The target is the cell fate regulator YlbF (YheA/YmcA/DUF963 family) from Eubacteriales.

Target sequence: MAKIDAALDLCVELGKILSETEEFQKMKEAEANLLHGEEARALVEGLQALQMEIQKKKLAGLQLTEEDKKRMQETEAKALANPLVKASFEAHEKFQGVMSLVSTKIREGINSNSQQMPTDEEEEEDLN

Starting minibinder sequence: SSSSSSSEELKAEVQMGFNLFFFTLRLQIERAEDDGDDEAAEEAEEMMEQLEEERDEVLDELDQ

The predicted pose of the binder on its target:
């Protein structure tokens, strides 16, 4: 079995474990609570719509007006004032923290076995 | 000295706004993947990458 195949198999097993973490389960629960809440869902949809409107404006090369900034700040605050939206946002941020830690640990593993000075292609050592 | 700074407060507000946009985009990606709409998921991921670059640029400008 090639080393890359073994690494990919480990990634699948890692994903299974990640889906069983408390952080992931709480994120999915908070998302379900948000979607079940009609008001919370509408607030998120309104925020998403404004975010997309603003992004389209930026991509068209237009500058945001002070009114645009005020609308965004007010819409963000209104959404976060809803406890279901806030809980979902916080749970999502916690799981993103888990994923960041996973990435850090993968990097630690690479560094623990590799002391090479290779460039972008890793042609330095015959690891195969 | 290293006490409070209005620049640091402004950076925190900017970061919170981007974090909320990342949150709503991640919800969009999750729904697209659940629906099997890989094109929508990829488009939302590309937008997230663009936003990360934009965030870094805005934060750098605030340091000017």
């Amino acid at each position: 079995m090639a080393k890359i195949d073994a690494a990919l198999d480990l990634c699948v097993e890692l994903g299974k474990i990640l889906s069983e973490t408390e952080e992931f389960q709480k994120m999915k629960e908070a998302e379900a609570n948000l979607l079940h809440g009609e008001e919370a869902r509408a607030l998120v949809e309104g925020l998403q719509a404004l975010q997309m409107e603003i992004q389209k404006k930026k991509l068209a090369g237009l500058q945001l007006t002070e009114e645009d900034k005020k609308r965004m700040q007010e819409t963000e605050a209104k959404a976060l004032a809803n406890p279901l939206v806030k809980a979902s946002f916080e749970a999502h941020e916690k799981f993103q923290g888990v994923m960041s830690l996973v990435s850090t640990k993968i990097r630690e593993g690479i560094n623990s076995n590799s002391q090479q000075m290779p460039t972008d292609e890793e042609e330095e050592e015959d690891l195969n | 000295s290293s006490s409070s700074s209005s620049s640091e407060e402004l950076k925190a507000e900017v970061q919170m706004g981007f974090n909320l946009f990342f949150f709503t985009l991640r919800l969009q990606i999750e729904r697209a993947e659940d629906d099997g709409d890989d094109e929508a998921a990829e488009e939302a991921e590309e937008m997230m990458e663009q936003l990360e670059e934009e965030r870094d640029e805005v934060l750098d400008e605030l340091d000017q």

All structures here are predictions, and every binding outcome is computed from their interfaces rather than measured.

## Design 1

Problem: For tighter binding, is it worth changing the binder's leucine 20 to phenylalanine, phenylalanine 23 to leucine and glutamate 30 to glutamine?

Solution: No, predicted binding is far worse than for the starting design. All three sit on the binder's first helix. Phe20 adds contacts with target Leu47 and Gln51, but Leu23 loses the target's Phe89 and His92 rings, and Gln30 reduces a salt bridge with target Lys28 to a hydrogen bond. The binder shifts, and no single substitution can be blamed.

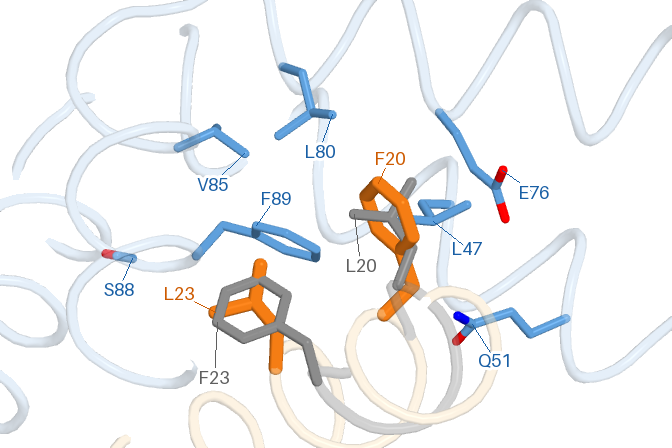
Leucine 20 to phenylalanine and phenylalanine 23 to leucine, with old side chains gray, new ones orange, and target residues including Leu47, Ser88 and Phe89 blue. In every panel, a dashed line is a polar contact in that particular model; the description keeps to bonds found in a majority of the models.

## Design 2

Problem: Does changing phenylalanine 21 to leucine, glutamate 30 to aspartate and glutamate 54 to leucine strengthen binding?

Solution: No, modelled binding gets much weaker. Asp30 preserves the salt bridge to target Lys28, but Leu21 loses target Gln55, and Leu54, on the second helix, cannot pair with the charge of target Lys58. Both losses may contribute.

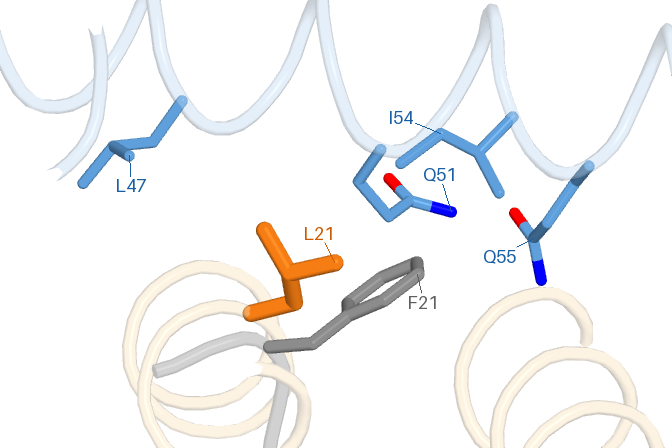
Phenylalanine 21 to leucine beside target Gln51, Ile54 and Gln55.

## Design 3

Problem: Is binding compromised by changing arginine 26 to histidine, glutamate 30 to glycine and leucine 51 to phenylalanine?

Solution: Yes, predicted binding suffers. His26 hydrogen-bonds to target Glu31 instead of Gln96, and Phe51 rests against target Gln55. Gly30 gives up the salt bridge to target Lys28 and tends to destabilize helices, making it a plausible culprit.

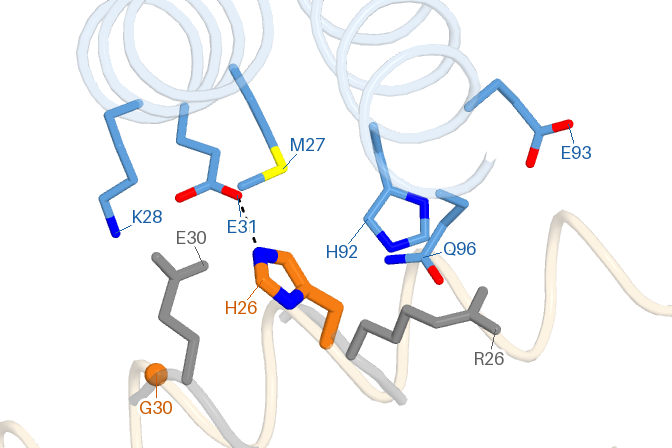
Arginine 26 to histidine and glutamate 30 to glycine near target Lys28, Glu31 and Gln96.

## Design 4

Problem: Would you expect phenylalanine 21 to leucine alone to loosen the binder's hold?

Solution: Yes, the modelled hold loosens. The ring spans target Gln51 and Gln55, whereas leucine reaches only Gln51. A broad, flat side chain seems to cover these glutamines better.

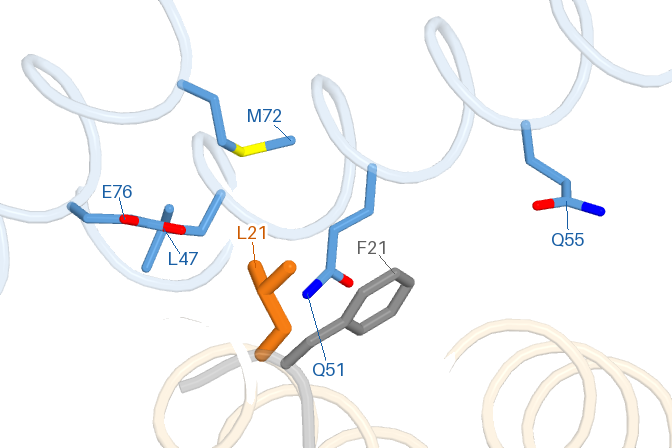
Phenylalanine 21 to leucine among target Leu47, Gln51 and Gln55.

## Design 5

Problem: Does changing phenylalanine 21 to glutamine, phenylalanine 23 to tyrosine and leucine 51 to glutamine favour binding or disfavour it?

Solution: It strongly disfavours binding in the prediction. Gln21 hydrogen-bonds to target Gln51 and Glu76, and Tyr23 to target Ser88. However, the binder shifts, and its Glu30 loses the salt bridge to target Lys28. The added hydrogen bonds apparently cannot make up for the altered fit.

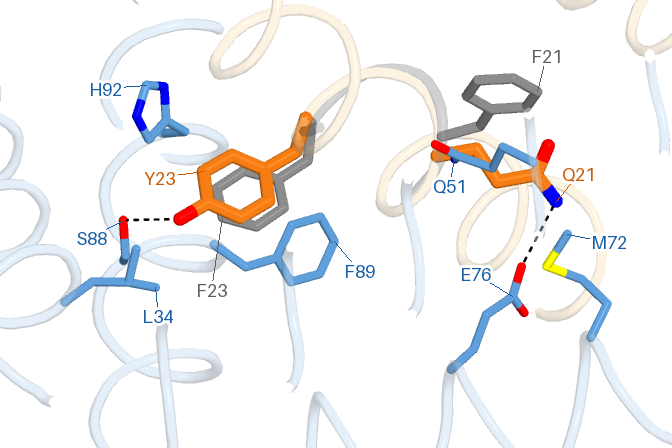
Phenylalanine 21 to glutamine and phenylalanine 23 to tyrosine with target Gln51, Glu76 and Ser88.

## Design 6

Problem: Compared with the best design so far, still the starting one, does leucine 27 to histidine improve binding?

Solution: No, computed binding declines sharply. Leu27, on the first helix, lies against target Glu31. The histidine variant cannot be placed reliably on the target, so its contacts offer no explanation.

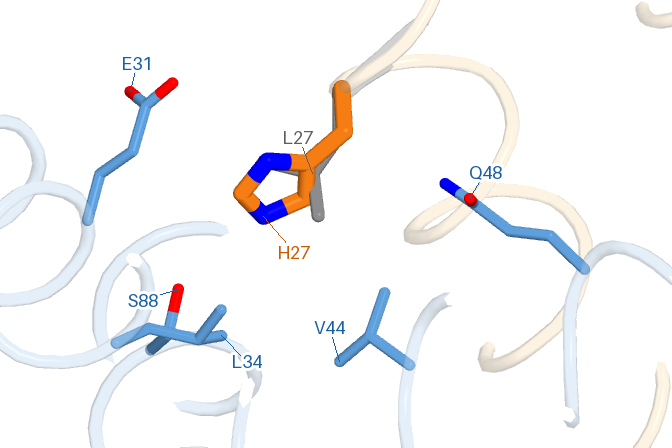
Leucine 27 to histidine, overlaid on the earlier pose, near target Glu31, Leu34 and Val44.

## Design 7

Problem: For tighter binding, is a variant changing threonine 24 to leucine, alanine 44 to leucine and methionine 47 to glutamine worth synthesizing?

Solution: No, it is predicted to bind far worse. Thr24 nestles among target Leu47, Gln48 and Gln51, hydrogen-bonding to the last, while the second helix's Met47 meets target Met52 and Gln55. In the variant the binder shifts, and none of the new residues makes lasting contact. Leucine may be too bulky for the threonine's niche.

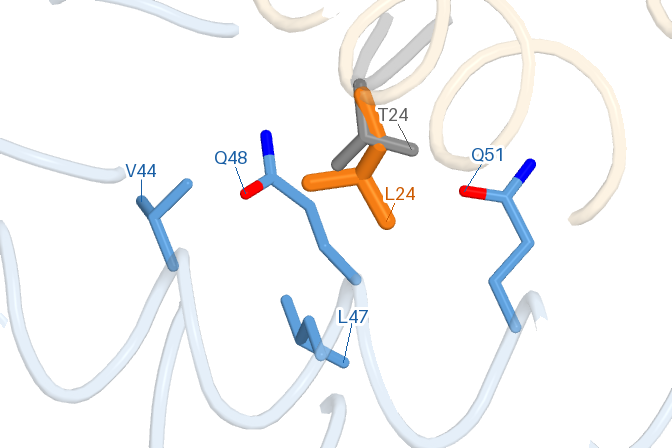
Threonine 24 to leucine beside target Val44, Leu47, Gln48 and Gln51.

## Design 8

Problem: Does changing phenylalanine 23 to tyrosine, arginine 26 to lysine and glutamate 54 to leucine strengthen binding?

Solution: No, predicted binding is much weaker. Tyr23 and Lys26 hydrogen-bond to target Ser88 and His92, respectively, but the salt bridges to target Lys28 and Lys58 disappear. Those losses may outweigh the gains.

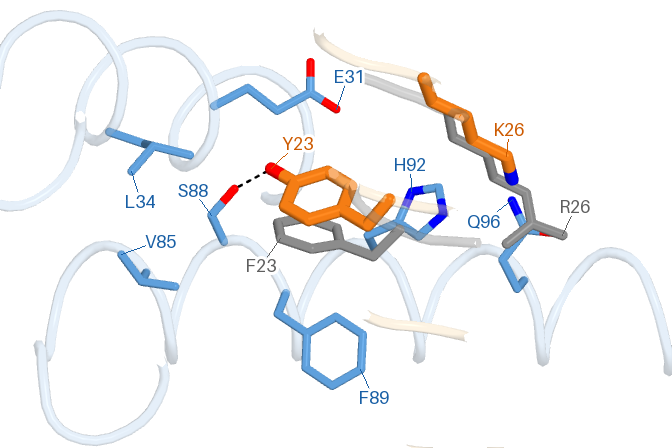
Phenylalanine 23 to tyrosine and arginine 26 to lysine near target Ser88, His92 and Gln96.

## Design 9

Problem: Does arginine 26 to histidine, on its own, compromise binding?

Solution: It doesn't; predicted binding strengthens, and this becomes the best design so far. His26 stays against target His92 and trades a hydrogen bond with target Gln96 for one with Glu31. Binder Arg31 also gains a salt bridge to target Glu45. The compact ring seems to fit better, suggesting that Design 3 suffers from its other substitutions.

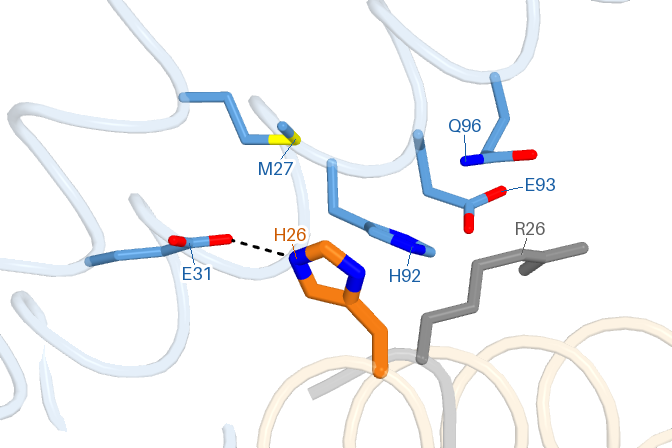
Arginine 26 to histidine among target Glu31, His92 and Gln96.

## Design 10

Problem: With His26 carried forward, would you expect leucine 20 to tryptophan to loosen the hold?

Solution: Yes, it loosens in the model. Leu20 already fits a largely hydrophobic patch of target Leu47, Glu76, Leu80 and Phe89. Tryptophan also reaches target Ala79 and Val85, but binder Glu54 loses its hydrogen bond to target Gln55. The extra bulk may disturb the fit elsewhere.

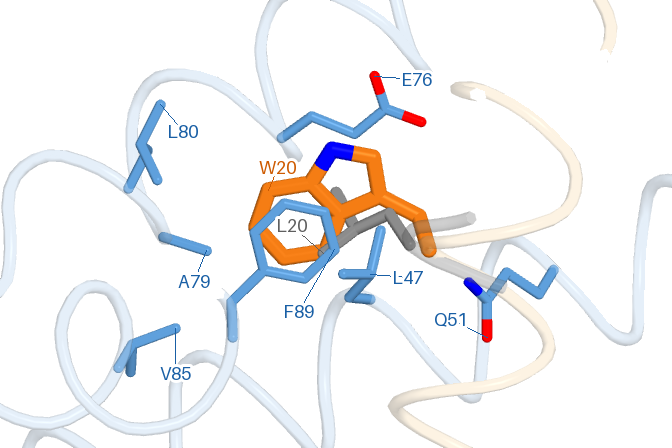
Leucine 20 to tryptophan against target Ala79, Leu80, Val85 and Phe89.

## Design 11

Problem: Does asparagine 19 to histidine favour binding or disfavour it?

Solution: Neither, the prediction suggests, so Asn19 stays. From the first helix, both side chains touch target Phe89 and hydrogen-bond to target Glu93, apparently doing the same job.

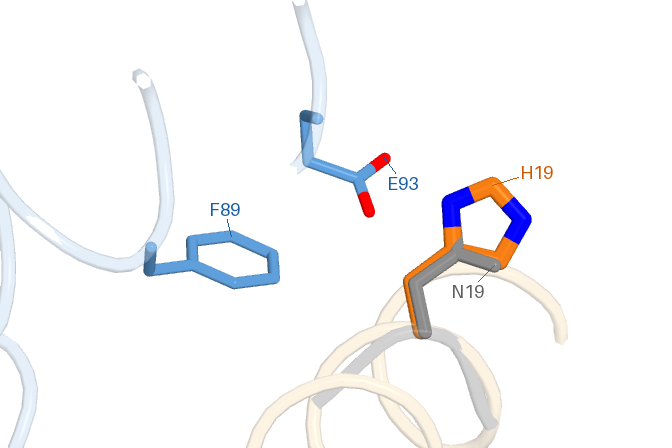
Asparagine 19 to histidine beside target Phe89 and Glu93.

## Design 12

Problem: Against the best design so far, does changing histidine 26 to arginine, leucine 51 to glutamate and glutamate 54 to histidine improve binding?

Solution: No, computed binding declines. Arg26 returns to target Gln96, and the links to target Glu31 and Glu45 gained in Design 9 vanish. Glu51 hydrogen-bonds to target Gln55, but His54 only grazes target Lys58. The reversion probably explains at least part of the decline.

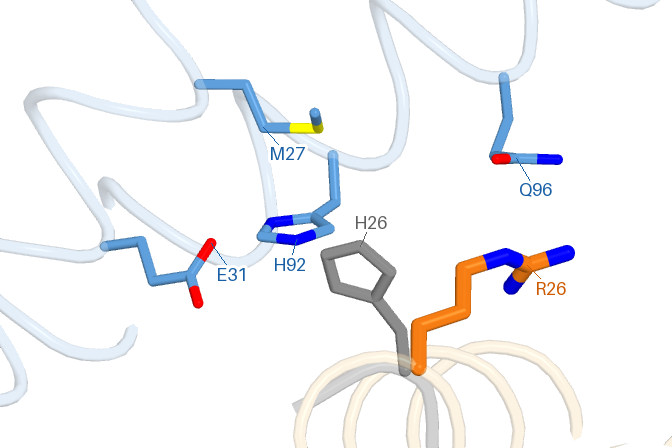
Histidine 26 to arginine near target Glu31, His92 and Gln96.

## Design 13

Problem: Is changing phenylalanine 21 to methionine, threonine 24 to valine and glutamate 54 to proline worthwhile for tighter binding?

Solution: No, expected binding is far worse. The binder docks differently, with Val24 facing target Phe89 and His92 instead of Gln48 and Gln51. Valine lacks threonine's hydroxyl, Met21 scarcely reaches the target, and proline removes the salt bridge to target Lys58 and can bend a helix. Any of these could contribute.

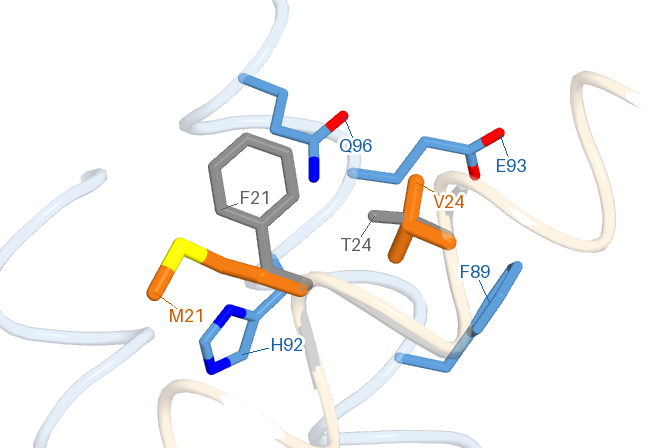
Threonine 24 to valine and phenylalanine 21 to methionine, with the old binder overlaid on the new pose, near target Phe89, His92 and Gln96.

## Design 14

Problem: Does changing glutamate 30 to glutamine, arginine 31 to methionine and glutamate 54 to leucine strengthen binding?

Solution: No, modelled binding weakens. Salt bridges to target Lys28, Glu45 and Lys58 all go. Gln30 still hydrogen-bonds to target Lys28 and Met31 touches target Leu35, but these neutral contacts seem poor replacements for paired charges.

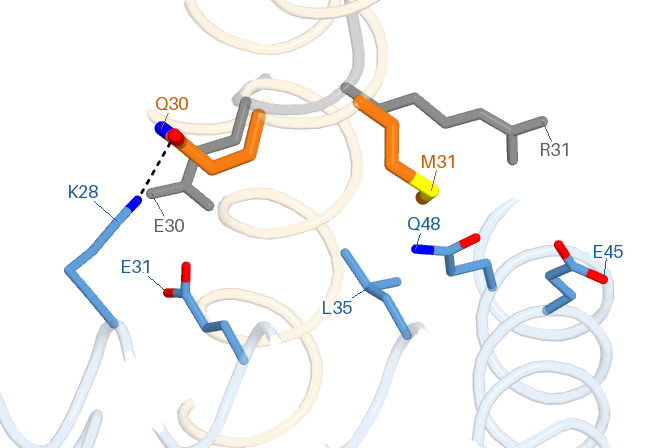
Glutamate 30 to glutamine and arginine 31 to methionine with target Lys28, Leu35 and Glu45.

## Design 15

Problem: Is binding compromised by changing glycine 17 to serine, asparagine 19 to lysine and leucine 51 to valine?

Solution: It isn't; predicted binding strengthens, and all three join His26 in the best design so far. Ser17 hydrogen-bonds to target Glu76, which glycine only brushes. Lys19 turns a hydrogen bond with target Glu93 into a salt bridge, while Val51, like leucine, hardly meets target Gln55. The polar gains are the likely reason, though neither is tested alone.

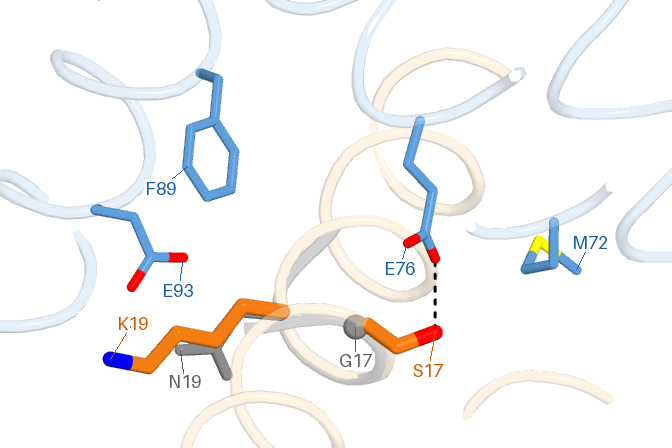
Asparagine 19 to lysine and glycine 17 to serine near target Glu76, Phe89 and Glu93.

## Design 16

Problem: Would you expect glutamate 30 to arginine to loosen the hold?

Solution: No, the predicted hold is about the same, and Glu30 stays. Glutamate pairs with target Lys28 but sits near the like charge of target Glu31. Arginine reverses this, apparently exchanging one mix of attraction and repulsion for another.

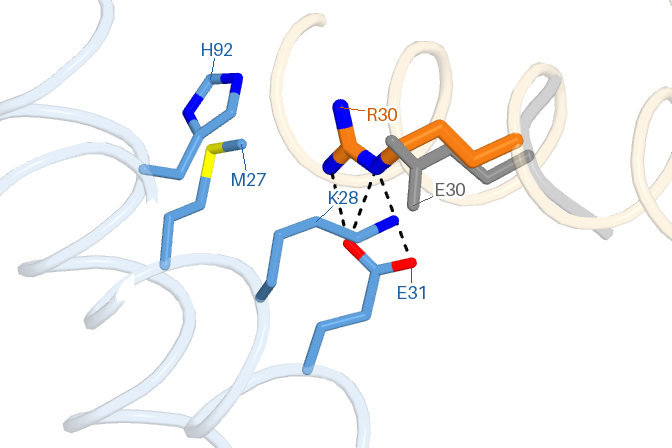
Glutamate 30 to arginine beside target Lys28 and Glu31.

## Design 17

Problem: Does changing methionine 16 to leucine, glutamate 30 to arginine and alanine 40 to arginine favour binding or disfavour it?

Solution: Neither, it seems from the model, so none is kept. Leu16 retains contact with target Phe89 and adds Leu80, Arg30 repeats the charge exchange, and Arg40 on the second helix finds no stable partner on the target.

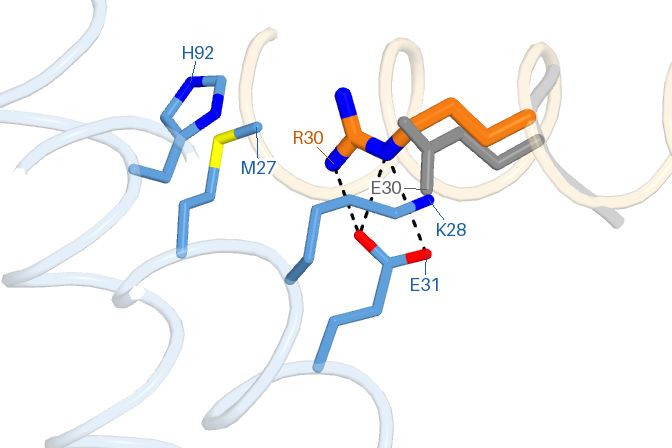
Glutamate 30 to arginine among target Met27, Lys28 and Glu31.

## Design 18

Problem: Compared with the best design so far, does lysine 19 to isoleucine improve binding?

Solution: No, predicted binding declines. Isoleucine still lies against target Phe89 and Glu93 but cannot form the salt bridge, which suggests that lysine's charged tip matters here.

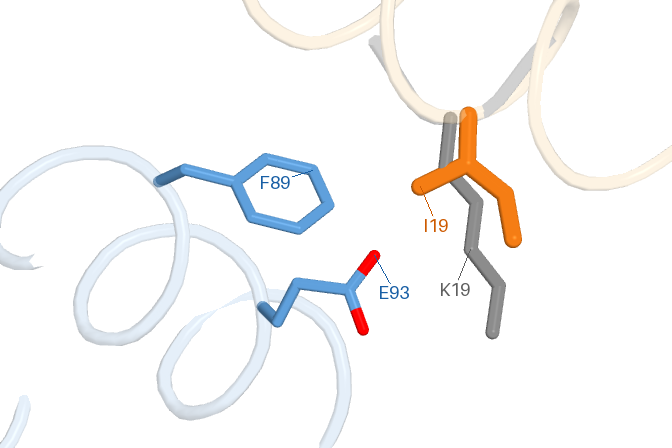
Lysine 19 to isoleucine beside target Phe89 and Glu93.

## What the target wants

Design 15 is predicted to be the best overall. It carries glycine 17 to serine, asparagine 19 to lysine, arginine 26 to histidine and leucine 51 to valine, and its interface is modelled with confidence.

Final sequence: SSSSSSSEELKAEVQMSFKLFFFTLHLQIERAEDDGDDEAAEEAEEMMEQVEEERDEVLDELDQ

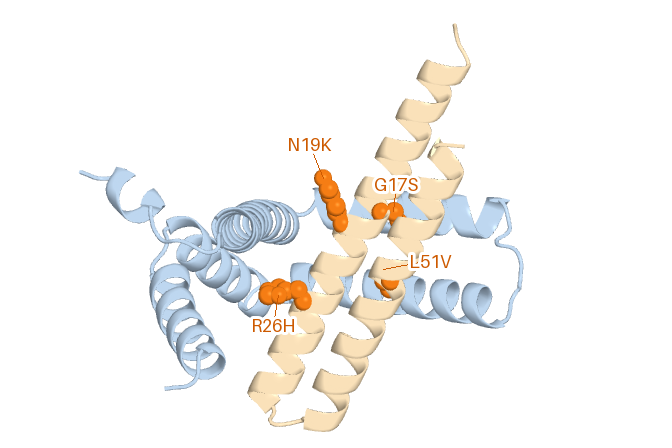
The final complex, with the target pale blue, the binder pale orange and side chains that differ from the start as orange spheres.

The predictions favour a closely fitted core on the binder's first helix: medium-sized, hydrophobic Leu20 against target Leu80 and Phe89, aromatic Phe21 over target Gln51, and Leu27 beside target Glu31. Aromatic Phe23 and small, hydrogen-bonding Thr24 also appear worth keeping, though that evidence comes from combined substitutions.

Around this core, they favour polar partners for the target's charges: Ser17 for target Glu76, Lys19 for target Glu93, His26 for target Glu31 and, on the second helix, Glu54 for target Lys58. Binder position 30 accepts either glutamate or arginine.

They argue against bulky rings at binder position 20, leucine at 21, histidine at 27, and replacing salt bridges with neutral side chains. Extra contacts alone do not ensure better predicted binding, especially when existing ones are lost.